Designing a minibinder against a Cellulomonas ASCH domain

The site on this ASCH domain-containing protein, from an unclassified Cellulomonas, posed a problem of mixed chemistry. A proline-rich loop and nearby nonpolar side chains lay between acidic patches, with backbone groups exposed among them. A binder had to cover the greasy surface without stranding polar groups that would otherwise be satisfied by water.

The target sequence: MSETVDDGELSRFWAAAQGHEGLGSFDVVMGETPSGAVPPPAWSFGDSPQLADELLAHVLSGAKTATSTALWEFEAGGEELPEVGSAAILLDGGGHPRAFIRTTSVRVVPFGEVDEEFAAAEGEGDGSLAAWRTSHEEYFRRRAADDGGQPFSEDLPVVLEEFELRYPDASTR

The starting design, a 68-residue minibinder: SLFSGFVFLSKEERKAIFRAARDQFGRNRQRVWLRKRLKRAIREAKNEEEKKLYQEVYEEMEEVFAER

Here is the predicted structure of the unmutated complex.
């Protein structure tokens, strides 16, 4: 996962998102003051550019409204868990900002306790729990192997985050 | 740098921007992310004036996020 987003591109994306959401009339109130609002954190899904592009596409279509991360990955990255109301900008596989989201729910559960409703909300594969379990076991094993993290088990603590796409509007039928 | 435009802002204007971010985006995660970005900006500053600006901005950000 890369955090090498172009600062200008990020700032321009954030200005558009603020306008869409009715946030940050800062420049208008401040006159000629440059758009000085700092963006929320920016990151990309998964551990490859291809996975990032795939999962982002599901967010943009409205099919993906949840994401899951092994708890140890937050500690390893020196990051706090999201809170309800947290904001983020999602990057594509090339590091380009594409979506603004807000967190609506956060839970930490053992891997084996993830249910069908969450699997469907994560919007990956066919949306089934069985597909979710297969793909996420493979992912969490790979993550642990790559970074020396907590080994996979049914008891692996997983952070389950649900979110709402705030910008752009979802391209649903 | 995300913060290069801060050269045109007063201390009070910069802190107002950080208060808005703190209040709108999730205090804990926003603080950690801004800390990382400001440390990078300080490290990659092109000259001493820019470095000093980013150090001041870093201190201002931490002051804001420490407020109750």
């Amino acid at each position: 996962m890369s955090e090498t987003v172009d600062d200008g591109e990020l700032s321009r994306f954030w200005a558009a998102a603020q306008g869409h959401e009715g946030l940050g009339s800062f420049d208008v109130v401040m006159g000629e003051t440059p758009s000085g609002a700092v963006p929320p954190p920016a990151w990309s899904f998964g551990d490859s550019p291809q996975l990032a592009d795939e999962l982002l596409a599901h967010v943009l279509s409205g099919a993906k409204t949840a994401t899951s991360t092994a708890l140890w990955e937050f500690e390893a990255g020196g990051e706090e868990l999201p809170e309800v109301g947290s904001a983020a900008i999602l990057l594509d596989g090339g590091g380009h900002p594409r979506a603004f989201i807000r967190t609506t729910s956060v839970r930490v559960v053992p891997f084996g306790e993830v249910d069908e409703e969450f699997a469907a909300a994560e919007g990956e594969g066919d949306g089934s729990l069985a597909a979710w379990r297969t793909s996420h076991e493979e992912y969490f094993r790979r993550r642990a192997a790559d970074d020396g993290g907590q080994p996979f088990s049914e008891d692996l603590p997983v952070v389950l985050e649900e979110f709402e796409l705030r910008y752009p509007d979802a391209s649903t039928r | 740098s995300l913060f290069s435009g801060f050269v045109f802002l007063s201390k009070e204007e910069r802190k107002a921007i950080f208060r808005a971010a703190r209040d709108q985006f999730g205090r804990n995660r926003q603080r950690v992310w801004l800390r990382k970005r400001l440390k990078r900006a300080i490290r990659e500053a092109k000259n001493e004036e820019e470095k000093k600006l980013y150090q001041e901005v870093y201190e201002e950000m931490e002051e804001v996020f420490a407020e109750r």

Every structure and outcome here reflects how a predictive model saw the interface, and none was measured at the bench.

Round 1. Binder Ala21, in the second helix and only grazing the target's Val38, was mutated to Phe. Predicted binding was much weaker, and the variant could not be placed reliably on the target. There was probably too little room beside the loop for an aromatic ring. The starting design was retained.

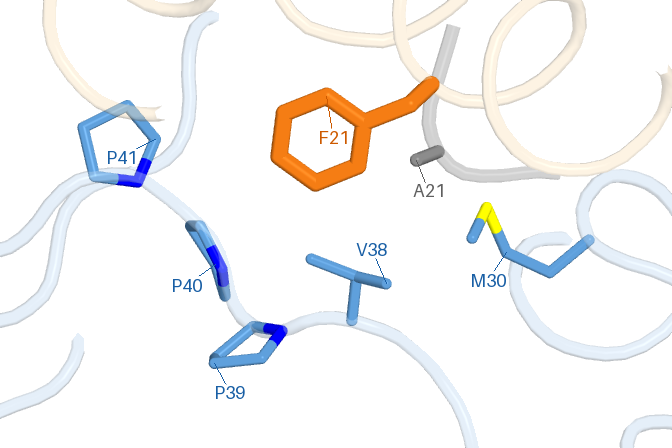
Ala21 to Phe near target Val38, Pro39 and Pro40, with the old side chain gray, the new one orange and target residues blue. Here and below, any dashes link polar atoms that lie close in one sampled model; the discussion ignores those that don't recur across predictions.

Round 2. Further along that helix, the mutation was Phe25 to Met. The ring had rested on the target's Trp14, Pro39, Pro40 and Ala87, with a main-chain hydrogen bond joining residue 25 to Ala87. The modelled interface improved. Methionine kept that bond and the packing on Trp14, Pro40 and Ala87, though not Pro39, while binder Trp33 gained a hydrogen bond to the Pro39 backbone. A flexible nonpolar chain may have fitted the pocket more easily and let its neighbours settle. This became the best design so far.

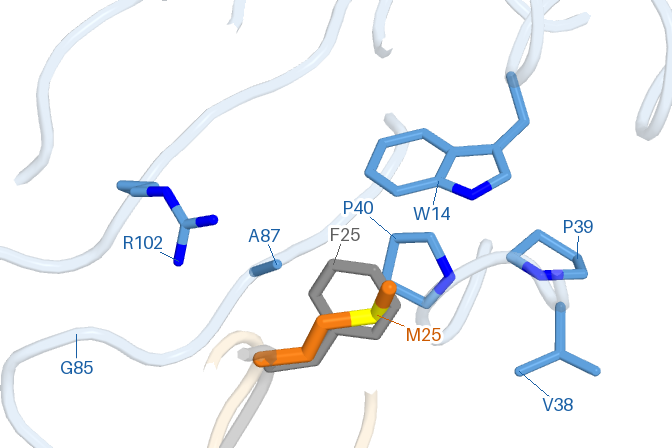
Phe25 to Met among target Trp14, Pro39, Pro40 and Ala87.

Round 3. The same binder position, now packed against target Trp14, Pro40 and Ala87, was changed from Met25 to Gln. The predicted effect was strongly negative, leaving no trustworthy model of the complex. Glutamine is close to methionine in size, so the likely cause was polarity: its amide would give up water for largely nonpolar surroundings. Met25 stayed.

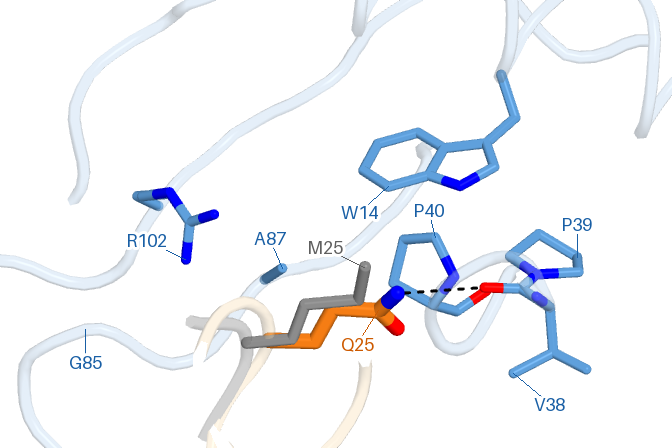
Met25 to Gln, with target Trp14, Pro40 and Ala87.

Round 4. Binder Ile17, which lay against Ala37 and Val38 of the target loop from the second helix, became Phe. This was predicted to impair binding severely, and no convincing binding mode emerged. Since both residues are hydrophobic, the size or shape of the ring was the more plausible difficulty. The mutation was dropped.

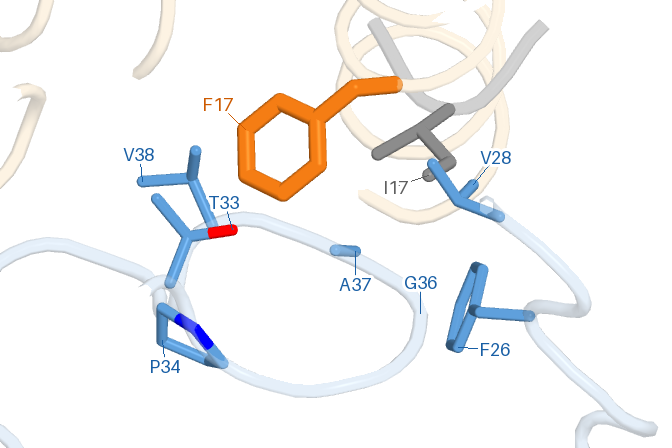
Ile17 to Phe beside target Phe26, Ala37 and Val38.

Round 5. Three binder mutations came together: Phe3 to Leu, Phe6 to Leu and Arg27 to Lys. Both phenylalanines, in the first helix, had packed on target Val38, while Arg27, in the third, only brushed Glu83. The modelled interface deteriorated sharply, to the point that the binder's position was uncertain. Smaller side chains may have left Val38 poorly covered, but the three changes could not be separated, and none was kept.

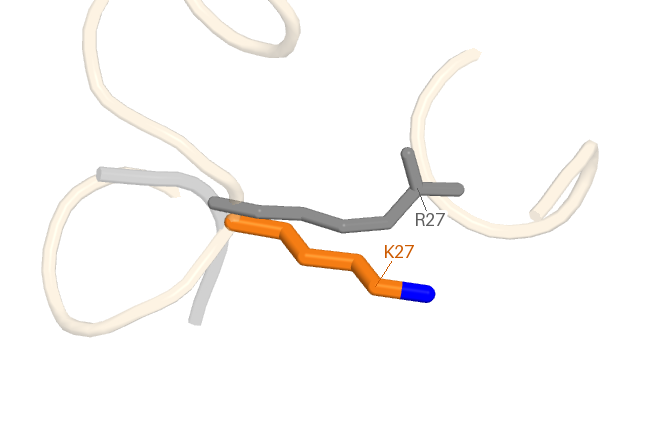
Arg27 to Lys, superimposed on the earlier design's pose, with no target residue near enough to draw.

Round 6. The binder's Ile17, in contact with target Ala37 and Val38, was shortened to Val. Predicted binding was essentially unchanged. Valine held on to both partners and also met Gly36, which suggested that a smaller branched side chain was enough here. The best design so far kept Ile17.

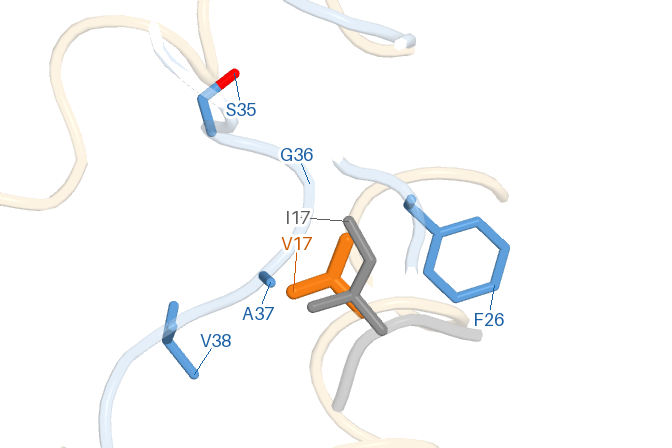
Ile17 to Val next to target Gly36, Ala37 and Val38.

Round 7. The binder's third helix received Arg29 to Tyr, Lys36 to Tyr and Arg40 to Asn. Arg29 had hydrogen-bonded to the backbone of target Glu80 and lain along Glu80, Leu81 and Pro82. Lys36 had formed a salt bridge with Glu79, and Arg40 had marginal contact with Asp7. The combination was expected to reduce affinity greatly, and it gave no dependable docked structure. Stripping three positive charges from a helix facing acidic residues was a reasonable explanation, although no single loss could be blamed. All three were discarded.

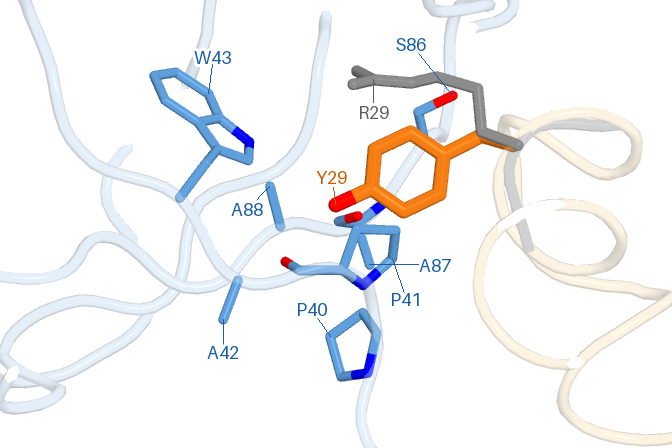
Arg29 to Tyr, overlaid on the earlier design's pose, with target Pro41, Ala42, Trp43 and Ser86.

Round 8. Binder Ile17, on target Ala37 and Val38, was next mutated to Tyr. Predicted binding came out far weaker. The tyrosine packed on Phe26 and Ala37 but no longer on Val38, and the backbone of binder Asn28 picked up a hydrogen bond to Glu83. Taken with the Phe and Val variants, this suggested that a compact aliphatic residue could nestle against the loop where an aromatic one could not. Isoleucine remained.

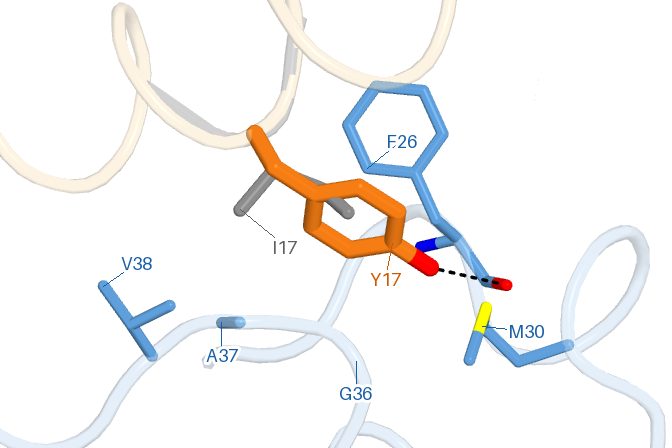
Ile17 to Tyr among target Phe26, Ala37 and Val38.

Round 9. In the binder's fourth helix, Leu53 to Phe altered a residue with no persistent target contact. The predicted effect was negligible. Phenylalanine did not engage the target either, presumably being too far from it, and was not carried forward.

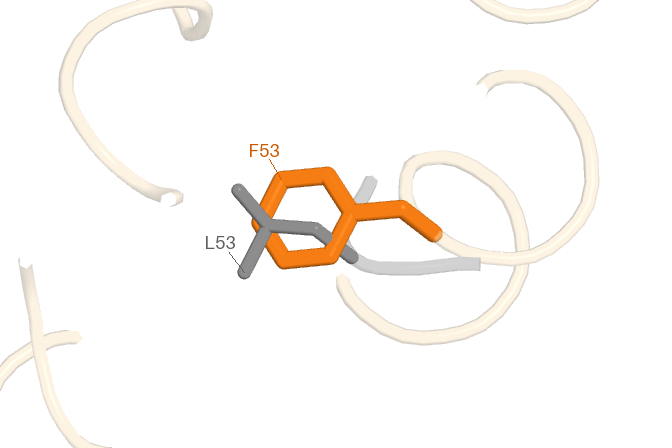
Leu53 to Phe, with no target residue within drawing range.

Round 10. Ala20 to Glu put a charge on the binder's second helix, where the methyl group had touched target Phe26. The modelled interface neither improved nor deteriorated appreciably. Glutamate gave up Phe26 and only skimmed Gly36, so this position probably lay at the rim, where a carboxylate could stay in water. Ala20 was left in place.

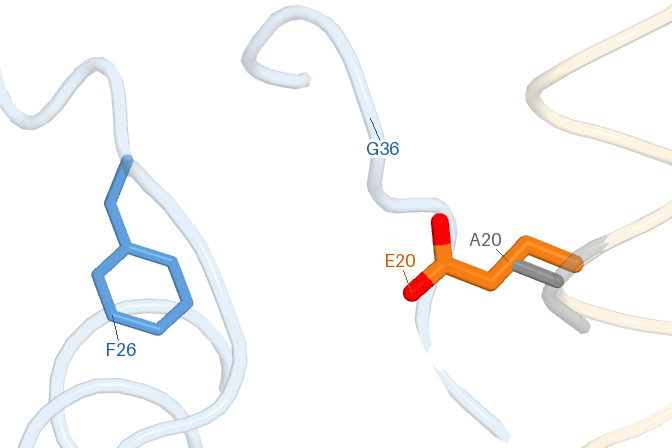
Ala20 to Glu near target Phe26 and Gly36.

Round 11. The binder took Gly5 to Phe in the first helix, with Val32 to Thr and Leu34 to Tyr in the third. Gly5 had made no lasting contact, Val32 had grazed target Gly78 and Glu80, and Leu34 had packed on Val38. A large negative effect was predicted. Yet Phe5 reached Gly36, Thr32 additionally brushed Glu79, and Tyr34 packed on Val38 and Pro39 and hydrogen-bonded to the Pro39 backbone. Binder Glu13 and Gln30 also gained packing, on target Met30 and Pro41 respectively. Against that, binder Ile17 lost Ala37, and Arg29 lost its packing and hydrogen bond with Glu80. The added bulk may have shifted the binder off established contacts, though no one mutation could be singled out. The set was rejected.

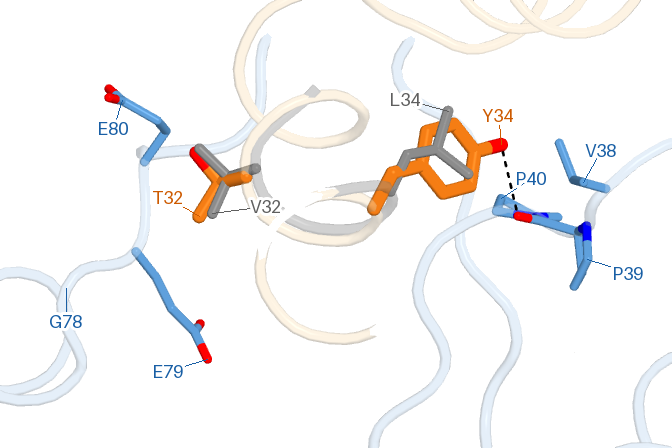
Leu34 to Tyr and Val32 to Thr, with target Val38, Pro39, Gly78, Glu79 and Glu80.

Round 12. The binder mutations were Ala21 to Ser, Gln24 to Val and Arg29 to Glu. Ala21 had lightly touched target Val38, the backbone of Gln24 had hydrogen-bonded to Arg102, and Arg29 had engaged the stretch from Glu80 to Pro82. Together they were predicted to impair binding drastically, with no credible pose remaining. Reversing a charge beside acidic residues could well have caused repulsion, but the other two changes may have contributed. The best design so far stood.

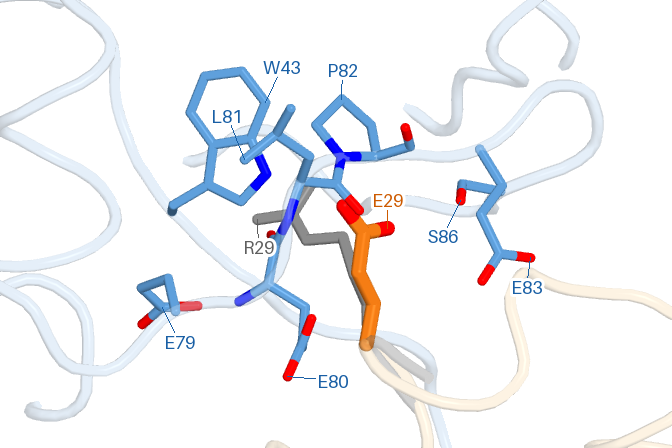
Arg29 to Glu, placed on the earlier design's pose, with target Glu79, Glu80, Leu81, Pro82 and Glu83.

Round 13. Ile17 to Val, Ala20 to Glu and Gln24 to Asn were combined in the binder's second helix. The old residues had contacted, in turn, target Ala37 and Val38, Phe26, and Arg102. This variant was expected to enhance affinity. Val17 packed on Gly36, Ala37 and Val38, Glu20 had no stable partner, and Asn24 preserved the backbone bond to Arg102. The backbone of binder Asn28 also gained a hydrogen bond to Glu83. Val17 and Glu20 had each been neutral alone, so Asn24 or the combination may have been responsible, but the contacts did not settle which. All three entered the best design so far.

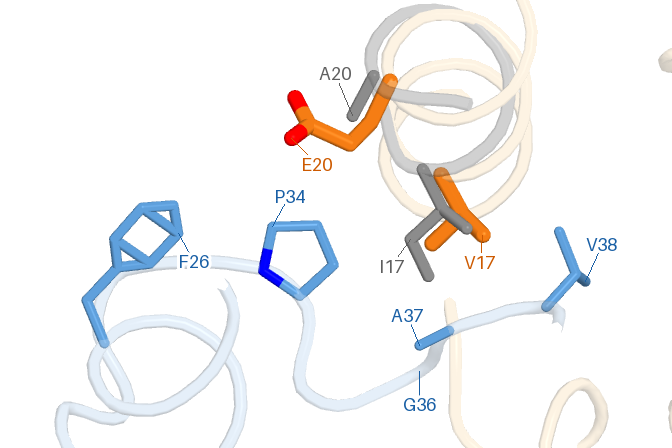
Ile17 to Val and Ala20 to Glu, beside target Phe26, Gly36, Ala37 and Val38.

Round 14. Asn24 to Gln and Met25 to Phe restored two original binder residues, accompanied by Arg27 to His. Asn24 had bonded through its backbone to target Arg102, Met25 had sat among Trp14, Pro40 and Ala87, and Arg27 had lain just within reach of Glu83. The modelled interface deteriorated badly. The new residues kept the same partners, but binder Trp33 lost its hydrogen bond to the Pro39 backbone. That mirrored round 2 and hinted that Phe25 disturbed the local fit, without isolating it as the cause. None of these was adopted.

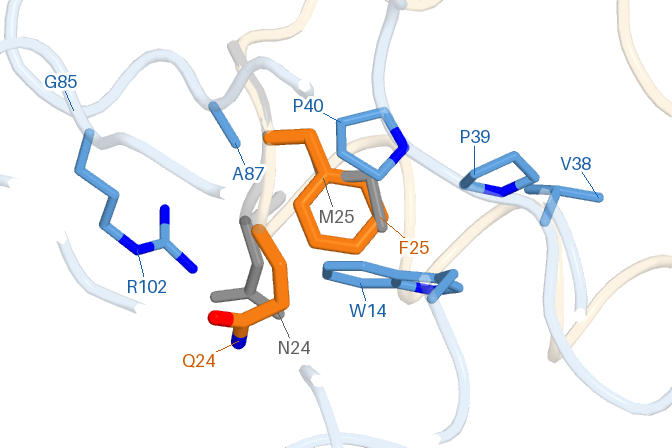
Met25 to Phe and Asn24 to Gln, with target Trp14, Pro40, Ala87 and Arg102.

Round 15. Binder Leu53 to Phe was tried on the current background, where the leucine still had no regular contact with the target. Predicted binding stayed about level. The ring again found no target partner, as one would expect away from the interface, and Leu53 was retained.

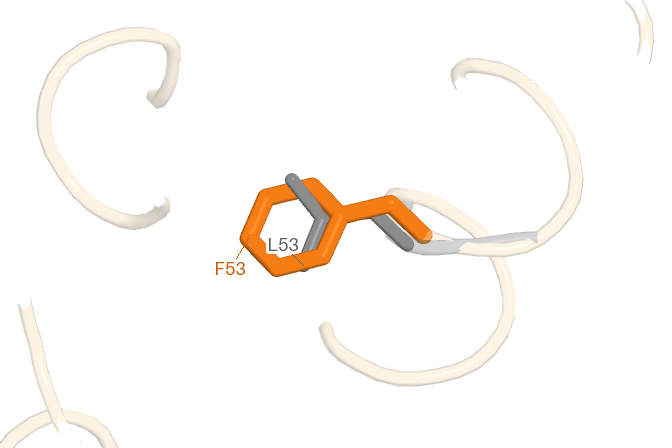
Leu53 to Phe, with no target residue close enough to show.

Round 16. Binder Gln30, in the third helix and hydrogen-bonded to the backbone of target Pro39, was mutated to Met. Predicted binding was stronger. Methionine traded the hydrogen bond for packing on Pro40, and binder Trp33 lost a contact with Ala42. Covering a proline ring was probably worth more than the amide's bond, particularly as Trp33 still bonded to the Pro39 backbone. The mutation was kept.

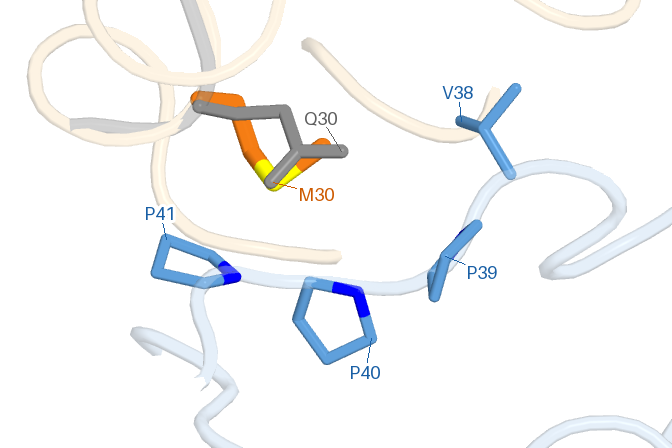
Gln30 to Met against target Val38, Pro39, Pro40 and Pro41.

The best design overall carried Ile17 to Val, Ala20 to Glu, Gln24 to Asn, Phe25 to Met and Gln30 to Met. Its interface was modelled with confidence, and its predicted binding was far stronger than that of the starting design.

The final sequence: SLFSGFVFLSKEERKAVFREARDNMGRNRMRVWLRKRLKRAIREAKNEEEKKLYQEVYEEMEEVFAER

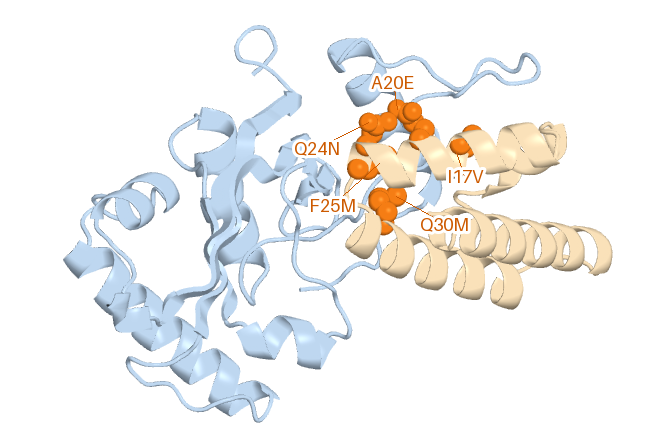
The final complex, with the target pale blue, the binder pale orange and the side chains that differ from the start as orange spheres.

The predictions favored close-fitting nonpolar cover for the target loop from Ala37 to Pro41. On the binder, that meant methionine at position 25 against target Trp14, Pro40 and Ala87, methionine at 30 on Pro40, and valine or isoleucine at 17 against Ala37 and Val38. Binder Phe3, Phe6 and Leu34 also covered Val38, while Trp33 spanned Leu10, Pro40 and Pro41 and bonded to the Pro39 backbone, though none of these was tested alone.

Around that core, the favored design made hydrogen bonds from its own backbone to target Ala87, Arg102 and Glu83, and presented Arg29 to the acidic loop around Glu80 and Arg37 to Asp7. Binder positions 20 and 53 tolerated the substitutions tried. The predictions argued against aromatic rings at 17 or 21 and a polar amide at 25. Less directly, since the mutations came in groups, they also argued against shrinking the first helix's phenylalanines, crowding the interface with added rings, and removing or reversing the third helix's positive charges.